# Reviewing mutations in a minibinder for SecB

The target is the protein-export protein SecB from Gammaproteobacteria.

Target sequence: MSDEQEEVQGQFQIQRVYTKDVSFESPNAPEIFRQEWKPEVNLEVNSGATQVEGDTFEVLMKVTVTVKNQDKTAFIAEVQQAGLFTVSGFEPLQMQHLLKGVAPNALFPYAREAITDLVTRGTFPQFLLQPINFEAAFIESLRRQQEEQQNGAAH

Starting binder sequence: GPSEEYAGLSREEAIRRYVEENPGFTIEDVLNSVTFRDGDEELIYLPSSVERDFDFDPDDPRNASFTIRMNFTLIAAPQ

In silico complex, binder last:
Amino acid sequence: MSDEQEEVQGQFQIQRVYTKDVSFESPNAPEIFRQEWKPEVNLEVNSGATQVEGDTFEVLMKVTVTVKNQDKTAFIAEVQQAGLFTVSGFEPLQMQHLLKGVAPNALFPYAREAITDLVTRGTFPQFLLQPINFEAAFIESLRRQQEEQQNGAAH
Amino acid sequence: GPSEEYAGLSREEAIRRYVEENPGFTIEDVLNSVTFRDGDEELIYLPSSVERDFDFDPDDPRNASFTIRMNFTLIAAPQ
Repeated sequence: MSDEQEEVQGQFQIQRVYTKDVSFESPNAPEIFRQEWKPEVNLEVNSGATQVEGDTFEVLMKVTVTVKNQDKTAFIAEVQQAGLFTVSGFEPLQMQHLLKGVAPNALFPYAREAITDLVTRGTFPQFLLQPINFEAAFIESLRRQQEEQQNGAAH
Repeated sequence: GPSEEYAGLSREEAIRRYVEENPGFTIEDVLNSVTFRDGDEELIYLPSSVERDFDFDPDDPRNASFTIRMNFTLIAAPQ
């Protein structure tokens, strides 16, 4: 009696975006403020998904910025930004693209703003990250994996 | 600074020049710049190394873990 496949379509929906944790350390203050500002910057992004219930996943992104000035740590700023996403009815590779690319793209702007705010509260010069395109990063990583398989097979 | 040949260039020009001189960068790498702004001064950084570790586990297609690590180098410091 069902006239078609109306009940089966891929669904990707953002349910909630929230900050789970923030931390800021300025271990060499106040002496670091007297040094000429010649910083070295490191950025680390860790992301993962956890199935919470049914088709709902929490994607948790941890963004850590470490800045050293003349071999001393100026600050370490870290934000754990998360979101709840409904993800259902997709093929496995599509699901990976959504969880590793689309969801991180949605979360990163919030984490980026939080990092900037933390650095400003530490009275350091305004710190600005450009957007990272996590979808493009995922696609490029997949392409490199495919090339490595082809090169390995060509032996 | 790290490169005096970039002094006086706009952010876009400095980025373009750096990428031309440092093979292996992608358009995505160029877009991932970092800036410190202090009054009228602007320190512009581009990734000097990028490590991407995406876990493509065929036994768990819902695996969404990855790590991206970047170090940055100063390419421009306006006067």

All structures here, and every verdict on whether a mutation helps, harms or preserves binding, come from computation rather than measurement.

## L31Y + R37N

Predicted affinity is essentially unchanged, so the starting design remains the reference, the best design so far. Binder Asn37 keeps arginine's backbone hydrogen bond to target Gln126 and adds one through its side chain. Binder Tyr31, like leucine, only grazes target Gln130 and Pro131.

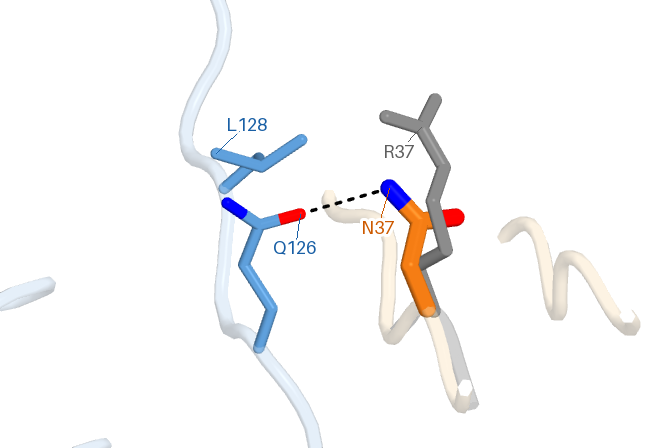
R37N beside target Gln126 and Leu128, with the old side chain gray, the new one orange and target residues blue. Each close-up shows one of several predicted models, with close polar atoms joined by dashes; some don't hold up in repeat predictions, and the text doesn't count them.

## L31E + T35K

The modelled interface holds steady, and the reference stays. Binder Lys35 preserves the backbone pairing with target Leu128 and also rests against it, while binder Glu31 remains peripheral. Strand pairing uses main-chain atoms, which may explain the tolerance at position 35.

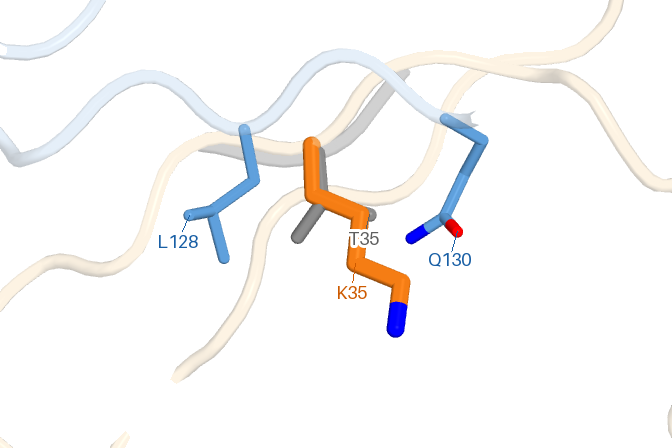
T35K with target Leu128 and Gln130.

## D38E + R52E

This variant is predicted to bind worse and is dropped. Binder Glu52 turns a like-charge encounter with target Arg144 into a salt bridge, but gives up arginine's packing on target Ala137. Binder Glu38 lies more closely against target Pro125 than aspartate does. These mostly favorable-looking contacts do not explain the decline.

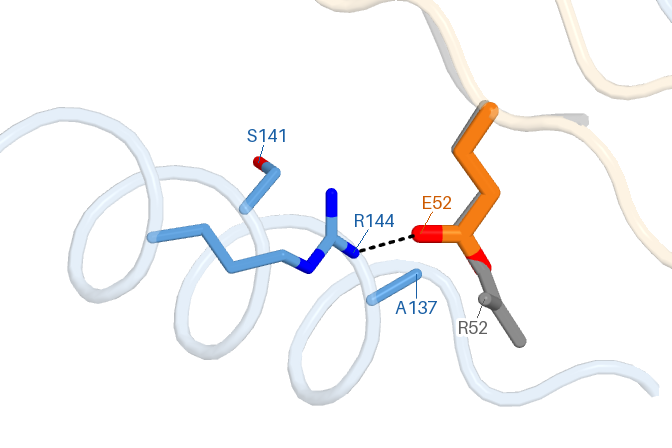
R52E near target Ala137, Ser141 and Arg144.

## F36Y + Y45N + S65T + F72L

Predicted affinity falls sharply, and the variant is discarded. Its placement is too uncertain for new contacts to be read. In the reference, binder Phe36 sits among target Trp37, Pro39, Val41, Val67, Phe75, Pro125 and Phe127. Binder Tyr45 and Phe72 also lean on target Val41, while binder Ser65 is marginal. Altering neighboring aromatics together plausibly disrupts this hydrophobic cluster.

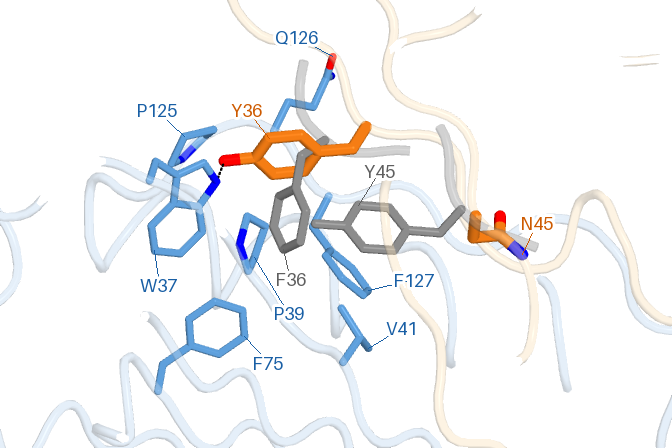
F36Y and Y45N with target Trp37, Pro39, Val41, Phe75 and Phe127.

## G24D + N32A + Y45F + A77L

The modelled interface improves, making this variant the reference. Binder Phe45 still packs on target Pro39, though it loses tyrosine's hydrogen bond to that backbone and its contact with target Val41, which binder Val34 now touches. Binder Ala32 brushes the target's Gln130–Ile132 loop as asparagine does, and binder positions 24 and 77 make no lasting contact. The hydroxyl appears dispensable, but the source of the gain is unclear.

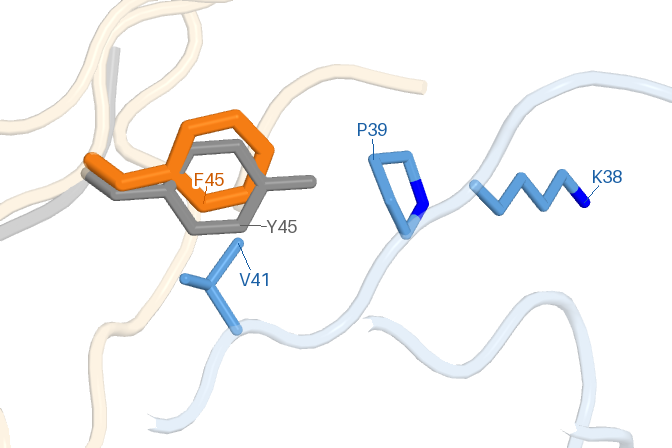
Y45F beside target Lys38, Pro39 and Val41.

## L31V + F56L + F66T + M70F

The variant comes out far behind in the prediction and is set aside. Binder Thr66 keeps the backbone bond to target Ser47 but loses phenylalanine's packing on target Ser47, Lys100, Pro104 and Phe134. Binder Leu56 lets go of target Phe138 and Leu142, binder Phe70 adds contact with target Ile132, and binder Val31 stays peripheral. Removing the well-embedded ring at 66 is a plausible cause, although it is not tested alone.

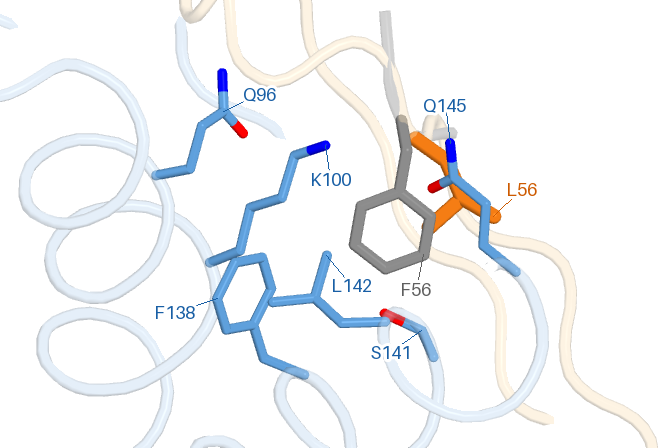
F56L with target Phe138, Ser141, Leu142 and Gln145.

## L43M + P78L

Predicted affinity rises, and both mutations enter the reference. Leu43, on the binder's second strand, by now only skims target Trp37 and Pro39, whereas the longer, flexible methionine settles on Pro39. Binder position 78 has no stable target contact either way. Closer packing may help, but so might an indirect effect of replacing proline in a strand.

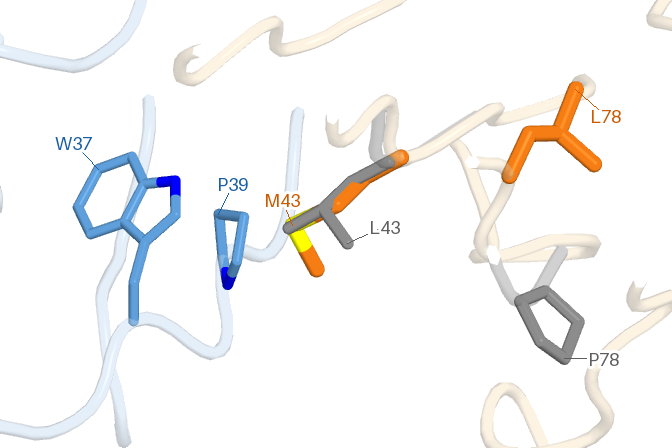
L43M and P78L, shown with target Trp37 and Pro39.

## R11Y + R37E + A64V + F72I

These mutations are predicted to weaken binding greatly, and none is kept. Binder Glu37 loses the backbone bond to target Gln126, and binder Tyr11 loses arginine's contact with target Gln130. Binder Val64 adds target Gln96 and Lys100 to alanine's partners, Ala49 and Leu99, while binder Ile72 retains phenylalanine's contacts with target Val41 and Leu43. Frayed strand pairing or crowding at 64 could be responsible.

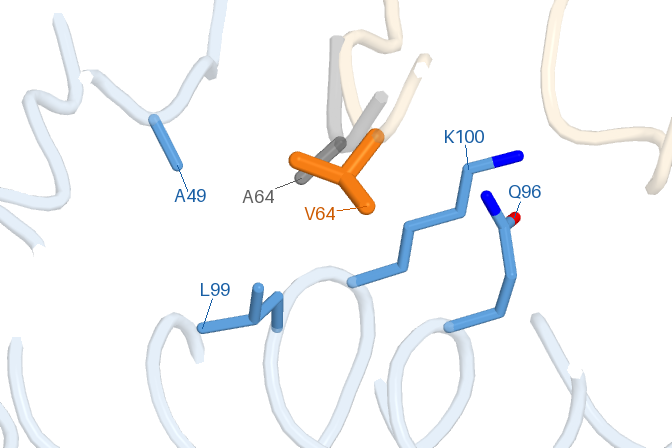
A64V among target Ala49, Gln96, Leu99 and Lys100.

## T35S + F56E

Predicted binding stays level, leaving the reference in place. Binder Ser35 maintains the pairing with target Leu128. In a binder loop, Glu56 abandons phenylalanine's packing on target Phe138, Ser141, Leu142 and Gln145 and hydrogen-bonds to target Gln96 instead. The ring at 56 thus seems less important than its contacts suggest.

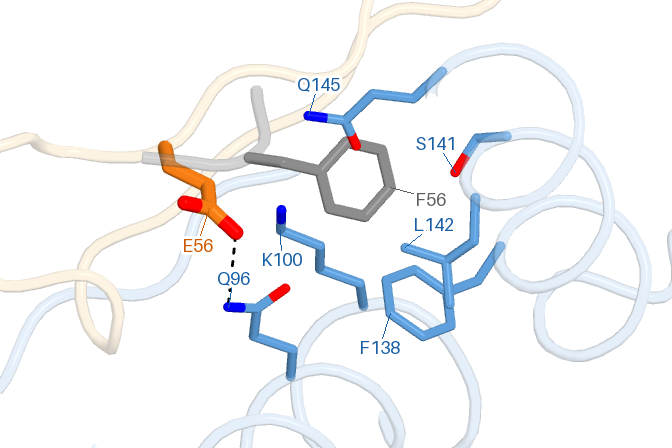
F56E with target Gln96, Phe138, Ser141, Leu142 and Gln145.

## A14I + F56E

This pair comes out ahead in the prediction and becomes the reference. Neither new side chain holds a target contact, so the packing of binder Phe56 is simply gone. Elsewhere, binder Glu28, Met43 and Pro61 gain target Ala136, Trp37 and Met95, respectively, while binder Arg11 and Met70 lose contacts. Since F56E brings no gain alongside T35S, Ile14 may act indirectly from the binder's second helix, but neither mutation is isolated.

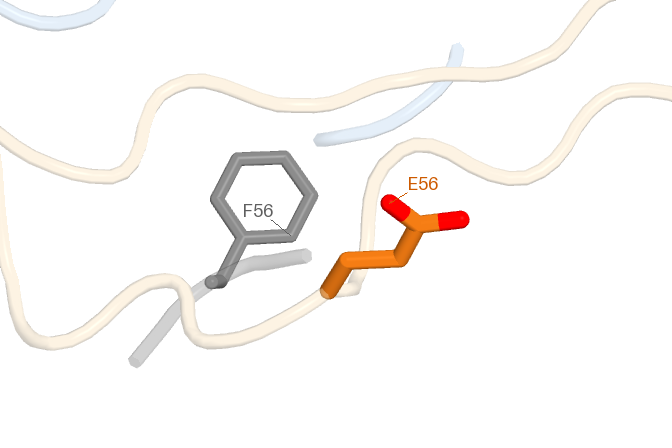
F56E with the old binder laid onto the new pose, and no target residue near enough to draw.

## L31Q + V34M + P58A + I68Y

The modelled interface deteriorates, so the reference stands. Binder Met34 and Tyr68 keep their predecessors' contacts and reach further, to target Leu129 and Ile132, respectively. Binder Gln31 and Ala58 remain marginal. Binder Met43 slips off target Pro39, suggesting that added bulk on the paired strands may disturb the fit.

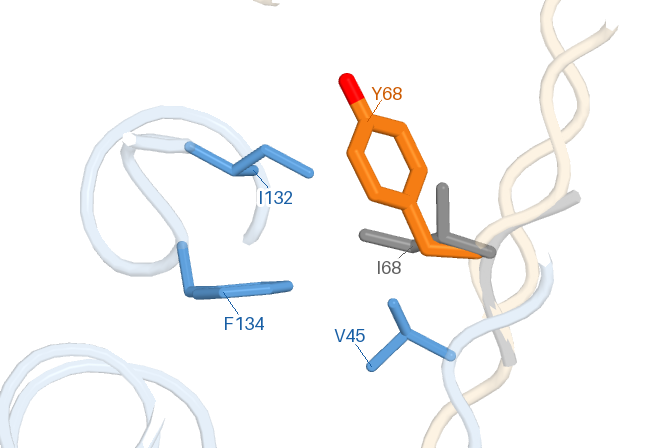
I68Y near target Val45, Ile132 and Phe134.

## F36Y + M43F

Predicted affinity falls, and neither mutation is retained. Binder Tyr36 loses target Val67 and Phe75 while gaining Gln126. Binder Phe43 gives up methionine's hold on target Trp37 and Pro39. A hydroxyl may be unwelcome in the nonpolar pocket, and a rigid ring may fit position 43 poorly.

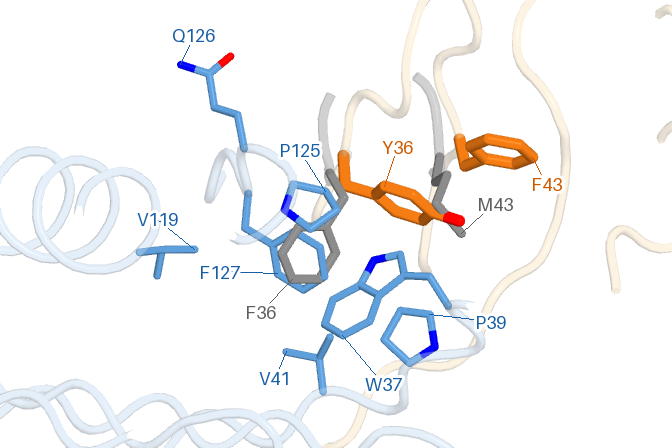
F36Y and M43F with target Trp37, Pro39, Val41, Pro125 and Phe127.

## L31T + S33E + P58L + A64Q

The variant is predicted to bind worse and is not adopted. Binder Glu33 keeps the backbone bond to target Gln130 and adds packing there. Binder Gln64 gains a backbone bond to target Ala49 and contact with Gln96, while binder Thr31 and Leu58 hardly engage. The contacts offer no clear explanation, though a larger residue at 64 again accompanies a decline.

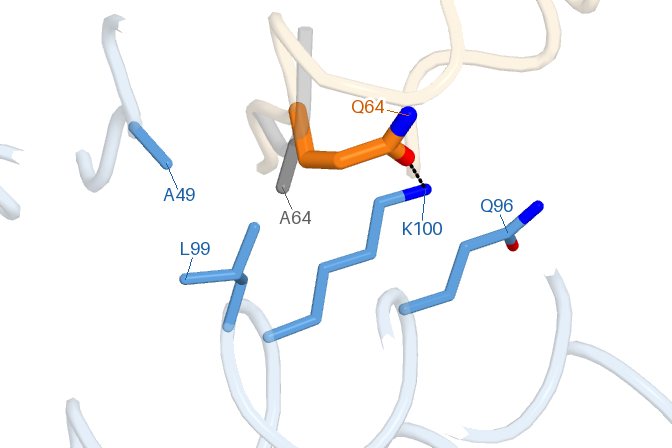
A64Q among target Ala49, Gln96, Leu99 and Lys100.

## F36I + D55Q

The prediction is about even, and the reference is unchanged. Binder Ile36 keeps target Pro39, Pro125 and Phe127 but no longer reaches Trp37, Val67 or Phe75. Binder Gln55 forms a backbone hydrogen bond to target Lys100, which aspartate lacks in the reference. A smaller hydrophobic residue appears acceptable at 36, unless the new bond masks a cost.

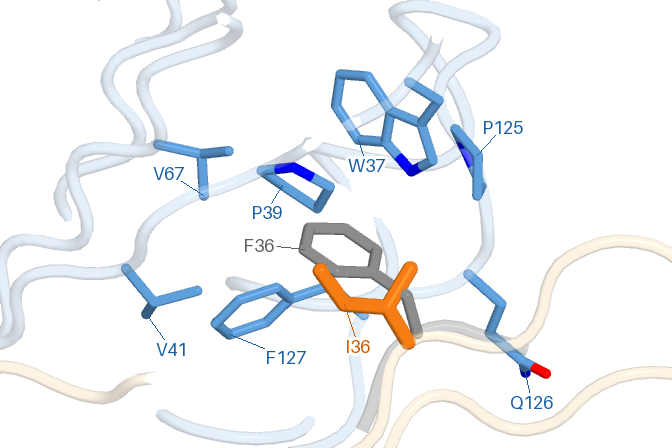
F36I with target Trp37, Pro39, Val67, Pro125 and Phe127.

## T26W + P61V

This pair falls behind in the prediction and is left out. Binder Trp26 lies against target Glu140 and Arg144, where threonine has little contact. Binder Val61 keeps target Met95 but trades Pro92 for Phe57, and neighboring binder Arg62 loses target Gln51 and Phe57. Proline's rigidity may be what positions this loop.

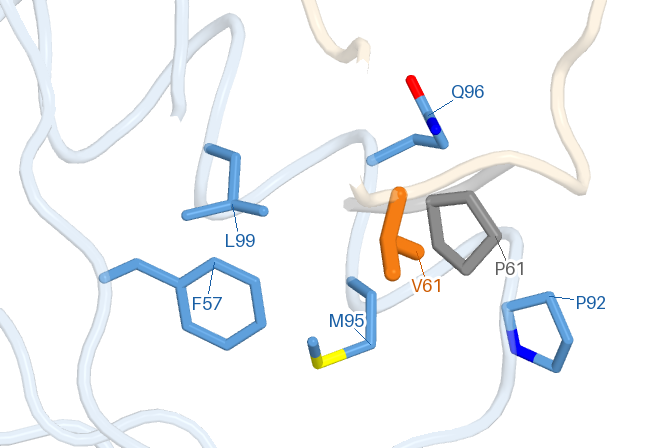
P61V near target Phe57, Pro92 and Met95.

## E28F + F36Y + F45L + N71L

The mutations are predicted to weaken binding and are not carried forward. Binder Tyr36 again loses target Val67 and Phe75, and binder Leu71 replaces a hydrogen bond to target Asn42 with packing on Glu40 and Asn42. Binder Phe28 and Leu45 add target Asn133 and Val41, respectively. Because isoleucine also loses those pocket contacts without a net penalty, any cost at 36 more likely comes from tyrosine's hydroxyl.

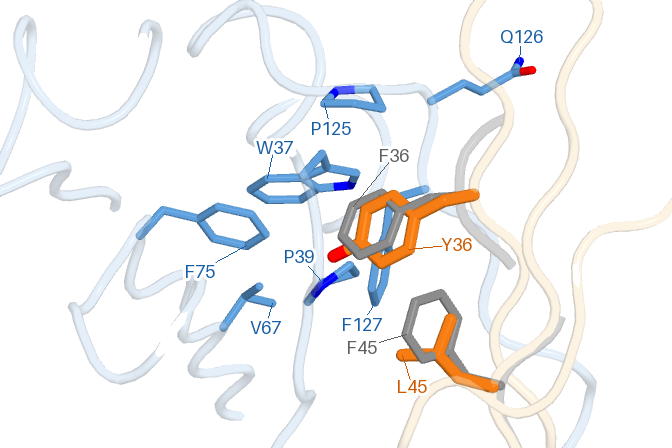
F36Y and F45L with target Trp37, Pro39, Val67, Phe75 and Phe127.

## The resulting design

The best design carries A14I + G24D + N32A + L43M + Y45F + F56E + A77L + P78L. It has a confidently modelled interface and is predicted to bind far better than the start.

Final binder sequence: GPSEEYAGLSREEIIRRYVEENPDFTIEDVLASVTFRDGDEEMIFLPSSVERDFDEDPDDPRNASFTIRMNFTLIALLQ

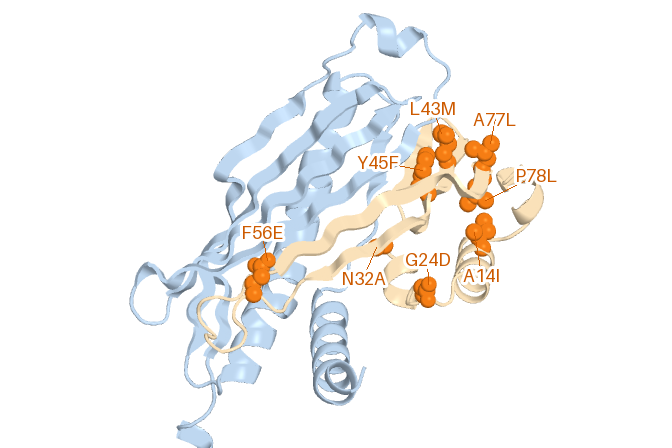
The final complex, with the target pale blue, the binder pale orange and side chains that differ from the start as orange spheres.

## What SecB asks of a binder

The predictions favor backbone pairing along two target strands: binder residues 33–37 with target Gln126–Gln130, and binder residues 66–72 with target Val41–Ser47. Binder Thr67, Arg69 and Asn71 add polar contacts with target Asn46, Glu44 and Asn42, respectively.

The favored packing is hydrophobic. It uses phenylalanine, or possibly isoleucine, at binder 36, with Met43 and Phe45 over target Pro39 and Val34 and Phe72 on target Val41. Binder Phe66 and Ile68 meet target Phe134, while binder Phe54 rests on target Ala137 and Phe138. The binder loop appears best served by Pro61 and a small residue at 64. Binder position 35 seems tolerant, and 56 needs no ring.

Tyrosine at 36, extra bulk at 64, and replacement of Phe66 or Phe72 appear only in variants with lower predicted affinity. They are worth avoiding, although each is tested only alongside other mutations. Extra contacts, even a salt bridge, do not reliably improve the prediction, and every improved variant includes a mutation away from the interface.